A leucine at the very end of the chain marks the binding site on the target, an SMI1/KNR4 family protein from the fish Paramormyrops kingsleyae. It belongs to a hydrophobic patch beside a helix rich in glutamate, and the starting design, an 87-residue minibinder, laid two helices across both. All structures and outcomes described here were computed with a structural model and, although plausible, have not been verified by measurement.

Target sequence: MIFNFIWQNKLLFTDSKELPKLVKKYNGLEIKLKEPKGYAVRITDLNGTVYWGRDEMLESWSELYLPESTEMVVIGAIDNFPSLAEGLQLIVLVDSQGKVYFYENEVLHLIAESLEDFFEEGAKSPPIKSYEYGQCL

Starting design: MSLKERLFEQLKELFKIFKDELDEKVEEAEIMLESFYEAVKKAHKKIDDPEIERILRIVKIMRKRFKHHKKEFYKRKGEEEGGGGGN

Here is the predicted structure of the unmutated complex.
Amino acid sequence: MIFNFIWQNKLLFTDSKELPKLVKKYNGLEIKLKEPKGYAVRITDLNGTVYWGRDEMLESWSELYLPESTEMVVIGAIDNFPSLAEGLQLIVLVDSQGKVYFYENEVLHLIAESLEDFFEEGAKSPPIKSYEYGQCL
Amino acid sequence: MSLKERLFEQLKELFKIFKDELDEKVEEAEIMLESFYEAVKKAHKKIDDPEIERILRIVKIMRKRFKHHKKEFYKRKGEEEGGGGGN
Repeated sequence: MIFNFIWQNKLLFTDSKELPKLVKKYNGLEIKLKEPKGYAVRITDLNGTVYWGRDEMLESWSELYLPESTEMVVIGAIDNFPSLAEGLQLIVLVDSQGKVYFYENEVLHLIAESLEDFFEEGAKSPPIKSYEYGQCL
Repeated sequence: MSLKERLFEQLKELFKIFKDELDEKVEEAEIMLESFYEAVKKAHKKIDDPEIERILRIVKIMRKRFKHHKKEFYKRKGEEEGGGGGN
């Protein structure tokens, strides 16, 4: 409870270059989402996800899905999301402009315009926009 | 068609294969990717063009992701064959 309150307040005033430090500091914290209902983001960097040790995924998310390249930061994962397969994990990413994305099944979904919107209102459903692998072209 | 336009069209073709047909054509996809990578490197050495630099950057990332995919593909293929042979 108190860590969720602190985390949300810190996010309101943290720019994107400070975000990796915040993620490291609060690693393992679970933050309930308004949408999708019944799920929480577990705060983690890449190494707490199914993509641990795969730094090429960060390069791929930054360069191969969006029409313009952008730095991407992993801020967490949603575990056991019943999208396509059992045990599927949604990766939660933030770009250099503070926009928030879910990644699953080779699709990058823009689901919030800011971290504040994401943690206050949850993920947009349907996504604002979706980008497939190679859609950078 | 200019060199740059040709490289873009070839890169689009590679993405289609890698998105839709990769497990069906893993060896062909590897040959195509590596051949394209060599062509883009040569173009980059000859031509100072930010679009060619971007293509090279994209291909390098594709190669890193493919390396992982190839490892997992043959691991899964070995598990399917070995798992059946285990009984």

Each round mutated the best design so far, called the baseline, and was compared with it.

## Round 1: F8D/L11Y/F18Y/R57S

With F8D/L11Y/F18Y/R57S, predicted binding fell sharply, and the binder could not be placed reliably. Its Phe8 and Leu11 had rested on target Leu137, Phe18 had grazed target Tyr133, and Arg57 had formed a salt bridge with target Glu63. Placing a charge beside the leucine while removing an ion pair may have harmed both parts of the interface.

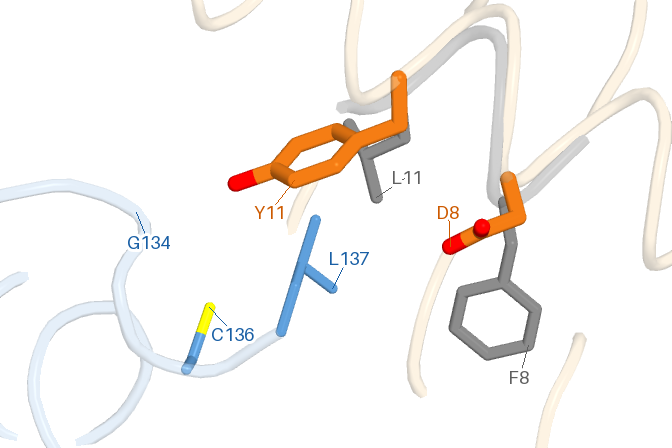
L11Y and F8D laid onto the baseline pose near target Cys136 and Leu137, with old side chains in gray, new ones in orange and target residues in blue. Dashes in these pictures mark polar contacts in a single prediction; the text counts only contacts that most of the models share.

## Round 2: F15N/I61M/R65K

The F15N/I61M/R65K variant was expected to bind far less well than the baseline, and its position was uncertain. Binder Phe15 had covered target Leu64, Tyr133, Gly134, Cys136 and Leu137, while Ile61 had lain against the acidic helix. Binder Arg65 had hydrogen-bonded to target Ser60 and Tyr65 and paired with Glu106. Asparagine is a poor cover for a hydrophobic patch, and lysine offers fewer hydrogen bonds than arginine, so either could have contributed.

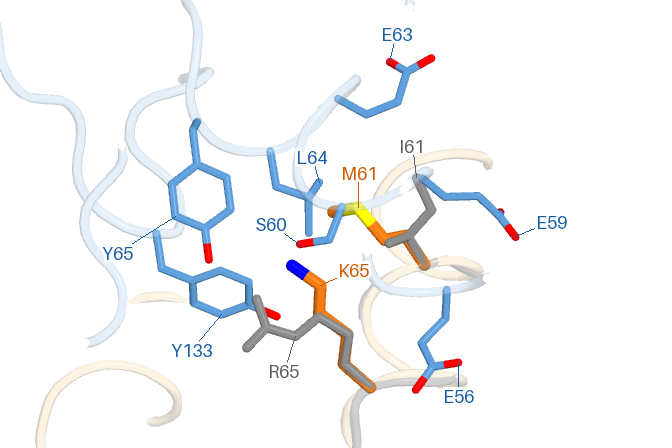
R65K and I61M superimposed on the baseline pose near target Ser60, Glu63, Leu64 and Tyr65.

## Round 3: F15L/R54M/I61T

F15L/R54M/I61T greatly weakened predicted binding, leaving no dependable docking arrangement. Leucine kept binder position 15 hydrophobic but lacked the ring's breadth, and threonine brought a hydroxyl near target Leu64. Methionine could not replace the hydrogen bond from binder Arg54 to the backbone of target Cys136. The three effects could not be separated.

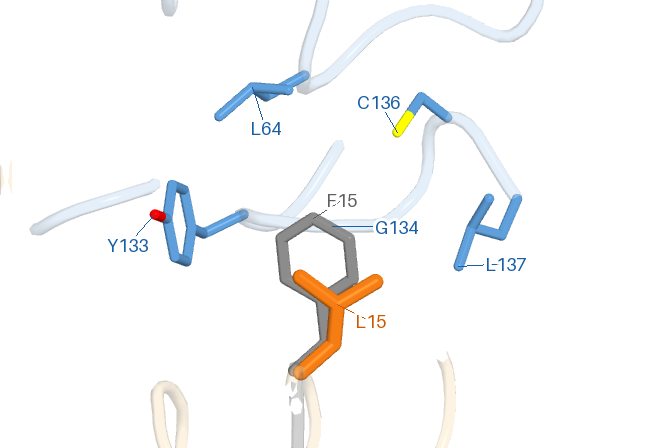
F15L overlaid on the baseline pose among target Leu64, Tyr133, Cys136 and Leu137.

## Round 4: I58M/I61V/H68Y/G83D

For I58M/I61V/H68Y/G83D, modelled binding improved, and the variant became the baseline. Binder Ile58 had touched only target Leu64, whereas the longer Met58 also reached Cys136 and Leu137. Val61 kept the isoleucine's contacts with target Glu59, Ser60, Glu63 and Leu64. Binder Tyr68 still lay against target Arg54, though without the histidine's hydrogen bond, and Asp83 made no lasting contact. Binder Arg54 also gained a hydrogen bond to the backbone of target Pro67. Fuller coverage of the patch was a plausible cause, but no mutation was tested alone.

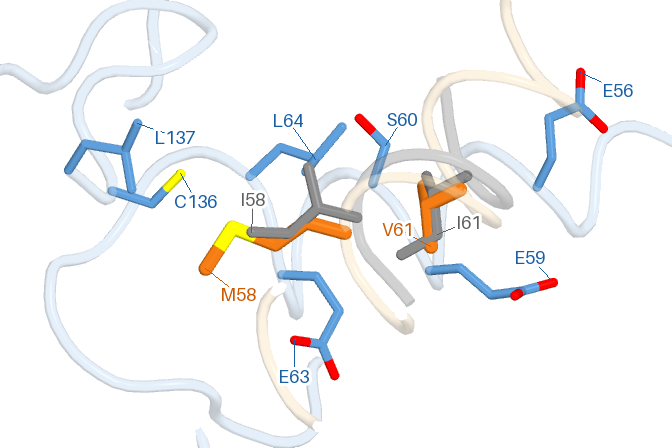
I61V and I58M beside target Ser60, Leu64, Cys136 and Leu137.

## Round 5: R54M/R57E/M62I/K64T

Carrying R54M/R57E/M62I/K64T, the binder was severely impaired in predicted binding and had no well-defined placement. The mutations removed the side chain that bonded to target Pro67, altered one that touched target Leu64, and took away the positive partners of target Glu63 and Glu59. Binder Glu57 would probably also have repelled target Glu63.

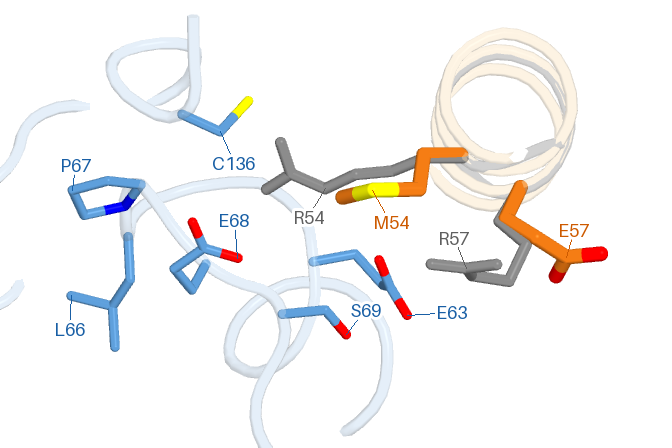
R54M and R57E laid onto the baseline pose near target Glu63, Leu66 and Pro67.

## Round 6: I31V/E72M/E79L

For the I31V/E72M/E79L variant, binding probably improved, and all three mutations were carried forward. None of these positions touched the target consistently before or after, so the contacts did not explain the gain. Losing two glutamates may have suited the acidic site.

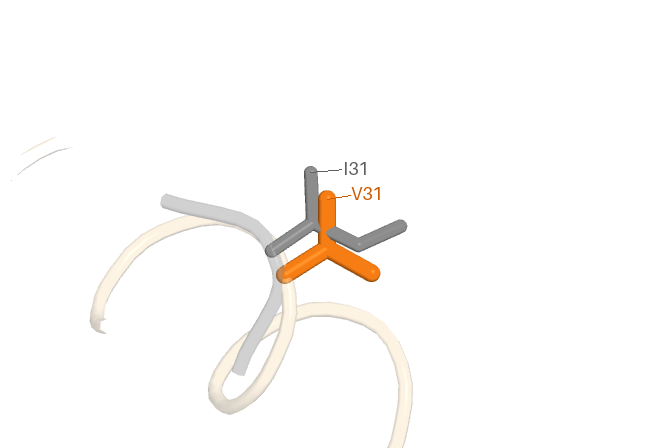
I31V, with no target residue close enough to be drawn.

## Round 7: F8Q/K70R/G82P

With F8Q/K70R/G82P, predicted binding stayed about level, and the baseline was kept. Binder Gln8 only brushed target Leu137, on which the phenylalanine had rested, and positions 70 and 82 remained out of steady contact. The ring at position 8 therefore appeared dispensable.

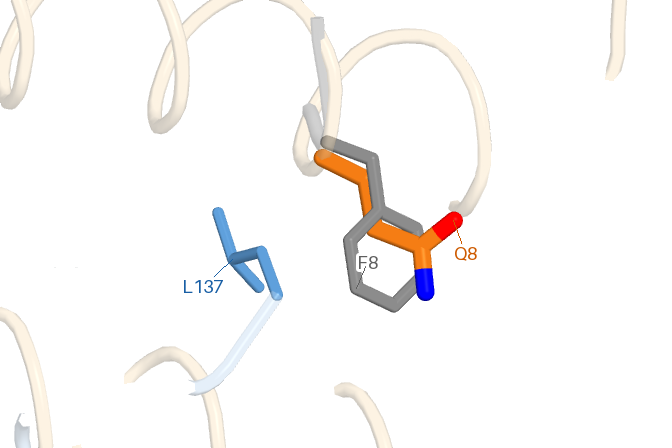
F8Q next to target Leu137.

## Round 8: K12R/K19E/R54N/K64M

The K12R/K19E/R54N/K64M variant was expected to bind much more weakly, and the model could not settle on a complex. In the baseline, binder Lys12 touched target Leu137, while Lys19 and Lys64 paired with target Glu132 and Glu59. Binder Arg54 hydrogen-bonded to the backbone of target Leu66 and Pro67 and lay against Glu68. Asparagine was probably too short for that reach, and both salt bridges were forfeited, one through a charge reversal.

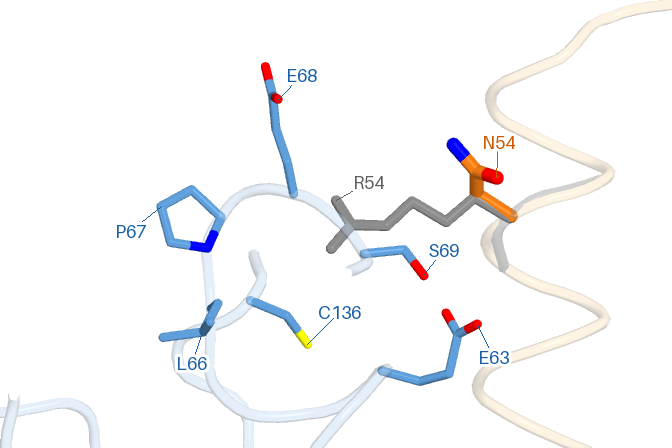
R54N superimposed on the baseline pose near target Leu66, Pro67 and Glu68.

## Round 9: F36L

F36L left predicted binding essentially unchanged and was not adopted. Neither side chain made lasting contact with the target. Binder Phe18 came to rest on target Tyr133, without evident benefit.

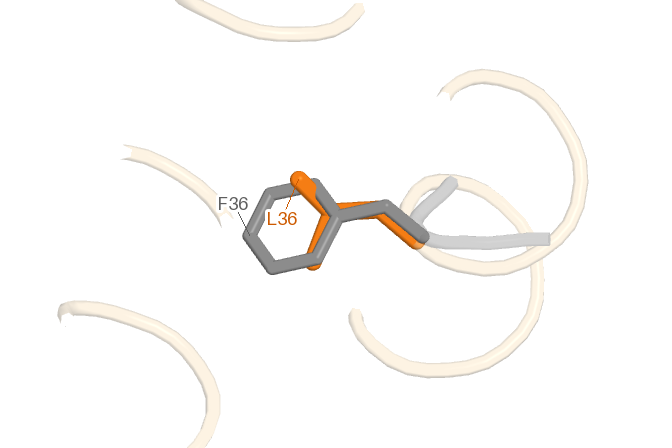
F36L, with no target residue near enough to be shown.

## Round 10: R54F

With R54F alone, modelled binding worsened greatly, and the binder lost its reliable placement. A phenyl ring cannot donate hydrogen bonds to the backbone of target Leu66 and Pro67, and it carries no charge to complement the nearby glutamates. This single mutation suggested that binder Arg54 was an anchor, and that its loss might have sufficed to explain rounds 3, 5 and 8.

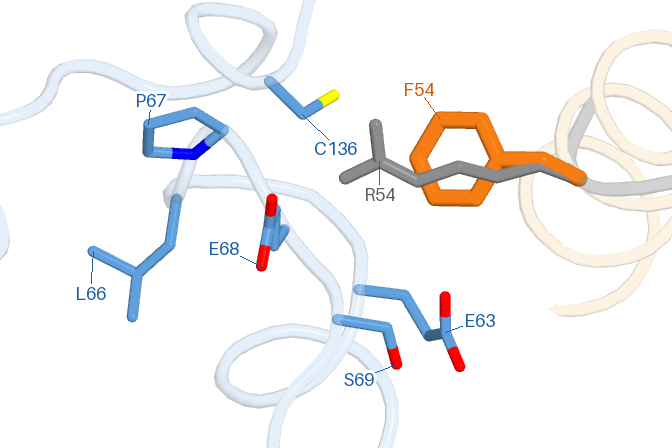
R54F overlaid on the baseline pose beside target Leu66, Pro67 and Glu68.

## Round 11: L11N/K19H/K64F

Carrying L11N/K19H/K64F, the binder was predicted to be far weaker and could not be docked with confidence. Asparagine put a polar group where binder Leu11 had met target Leu137. The mostly neutral histidine and the uncharged phenylalanine replaced the lysines paired with target Glu132 and Glu59. Since binder Arg54 was retained, that anchor was apparently insufficient by itself.

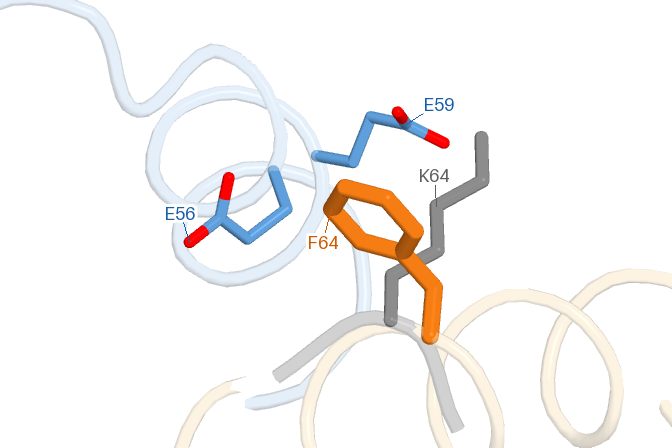
K64F laid onto the baseline pose near target Glu56 and Glu59.

## Round 12: R54K/R57Q/M58N/R65V

For R54K/R57Q/M58N/R65V, binding probably deteriorated severely, and no credible complex emerged. Binder Lys54 kept the charge but lacked arginine's forked hydrogen-bonding head. Gln57 gave up the salt bridge to target Glu63, Asn58 brought polarity to the hydrophobic patch, and Val65 could make none of the arginine's polar bonds. No single loss could be held responsible.

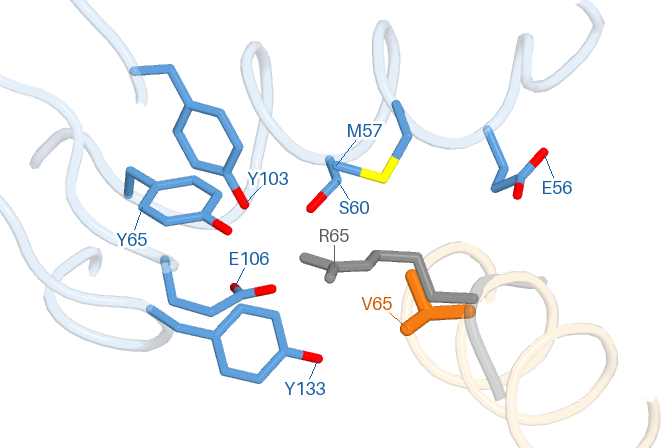
R65V superimposed on the baseline pose near target Ser60, Tyr65, Glu106 and Tyr133.

## Round 13: R65Y

With R65Y, predicted binding dropped steeply. Binder Arg65, despite lying near the like charge of target Arg54, had packed against target Met57, Ser60 and Tyr133, with hydrogen bonds to Ser60 and Tyr65 and a salt bridge to Glu106. The tyrosine merely skimmed target Arg54, Glu56 and Met57. Binder Lys64 also lost its packing on target Glu56, and a new contact between binder Phe18 and target Tyr133 did not compensate. The pocket seemed to require a long, positively charged hydrogen-bond donor.

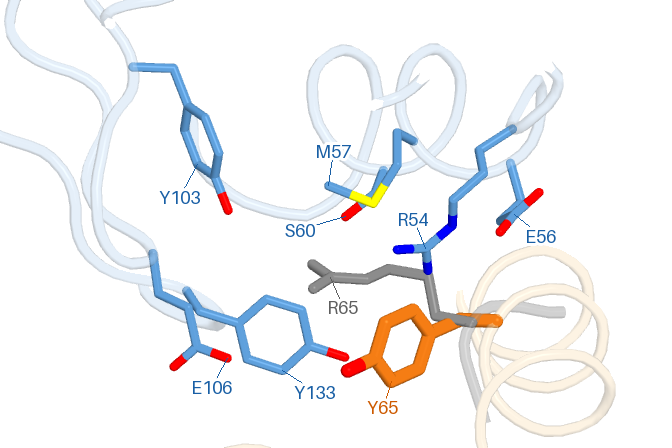
R65Y near target Arg54, Glu56, Met57 and Glu106.

## Round 14: E30K

The E30K variant was expected to bind better than the baseline, which it replaced. Neither residue contacted the target steadily, so no direct interaction accounted for the gain. A more positive binder may have been drawn to the acidic site, or its first helix may have been stabilized.

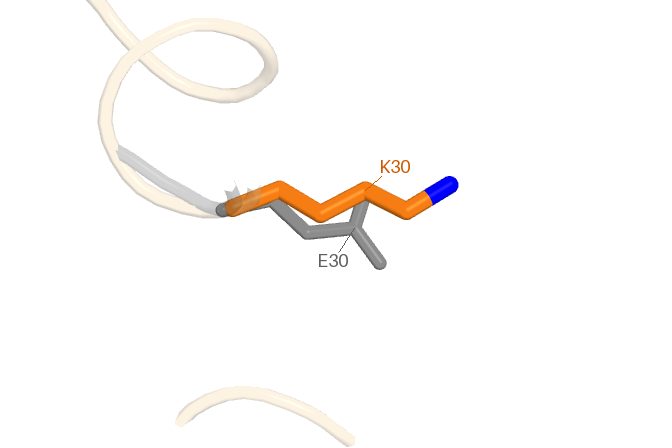
E30K, with no target residue within drawing distance.

## Round 15: F15I/R54N/R65S/Y68I

F15I/R54N/R65S/Y68I markedly weakened modelled binding and left the binder's position unresolved. Both anchoring arginines gave way to short, neutral residues, which was the likeliest cause given rounds 10 and 13. The binder also lost the Phe15 ring over the hydrophobic patch and the Tyr68 ring against target Arg54.

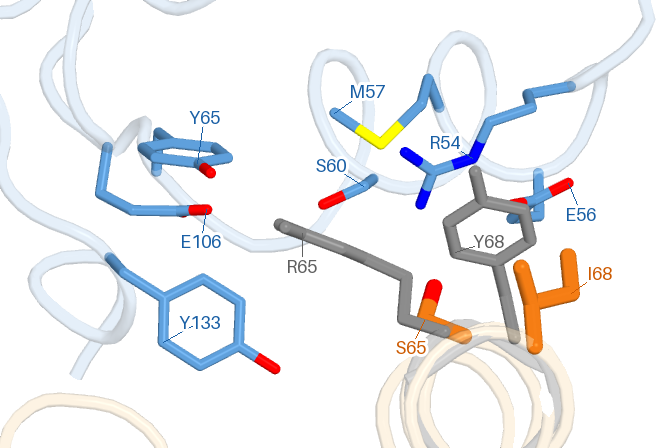
R65S and Y68I overlaid on the baseline pose near target Arg54, Ser60, Tyr65 and Glu106.

## Round 16: R54A/M58R/M62H

With R54A/M58R/M62H, predicted binding worsened considerably. Binder Ala54 made no lasting contact, and Arg58 touched target Leu64 but no longer Cys136 or Leu137. Binder position 62 exchanged its contact with target Leu64 for packing and a hydrogen bond with Tyr133. Binder Phe8 and Phe15 also lost hold of target Leu137 and Cys136, respectively, suggesting a looser grip on the target's tail.

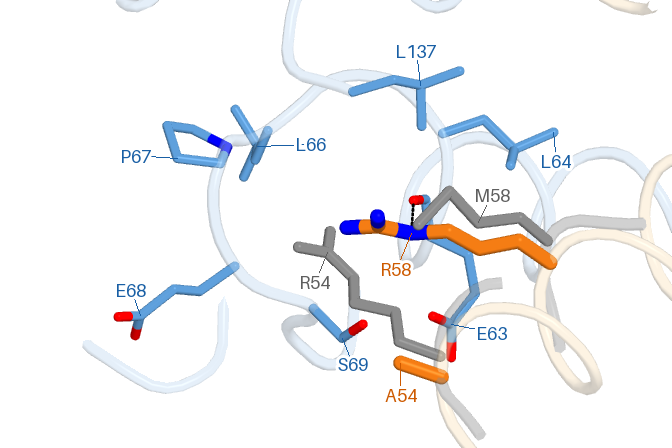
M58R and R54A near target Leu64, Leu66, Pro67 and Leu137.

## The final design and the target's preferences

The best design came from round 14 and carried E30K/I31V/I58M/I61V/H68Y/E72M/E79L/G83D. It was predicted to bind far better than the starting design, through a confidently modelled interface.

Final design: MSLKERLFEQLKELFKIFKDELDEKVEEAKVMLESFYEAVKKAHKKIDDPEIERILRMVKVMRKRFKYHKKMFYKRKGLEEGDGGGN

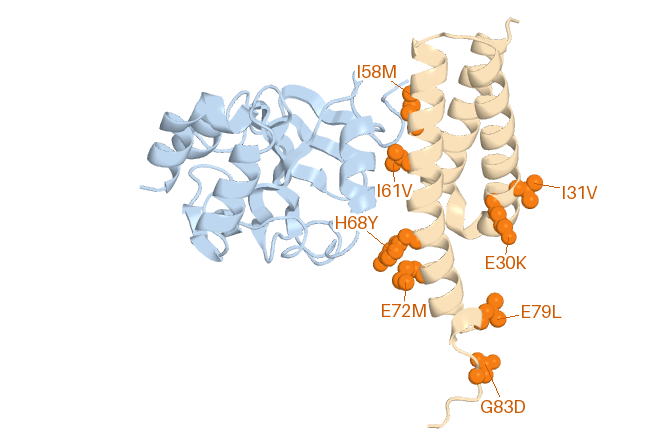
The whole final complex, with the target in pale blue, the binder in pale orange and side chains that differ from the start as orange spheres.

The predictions most clearly favored two binder arginines: Arg54, bonding to the backbone of target Leu66 and Pro67, and Arg65, joining target Ser60, Tyr65 and Glu106. Replacing either alone with an aromatic residue was very costly.

On evidence from combined mutations, the patch around target Leu64, Cys136 and Leu137 favored hydrophobic cover from binder Leu11, Phe15, Met58 and Met62. A compact valine suited binder position 61, tyrosine was accommodated at 68, and position 8 tolerated glutamine. Binder Lys19, Arg57 and Lys64 supplied positive partners for target Glu132, Glu63 and Glu59.

Overall, the predictions favored keeping both arginines, avoiding polar or charged residues at the center of the patch, and not facing the target's glutamates with neutral or acidic replacements. More tentatively, they favored removing binder glutamates away from the interface.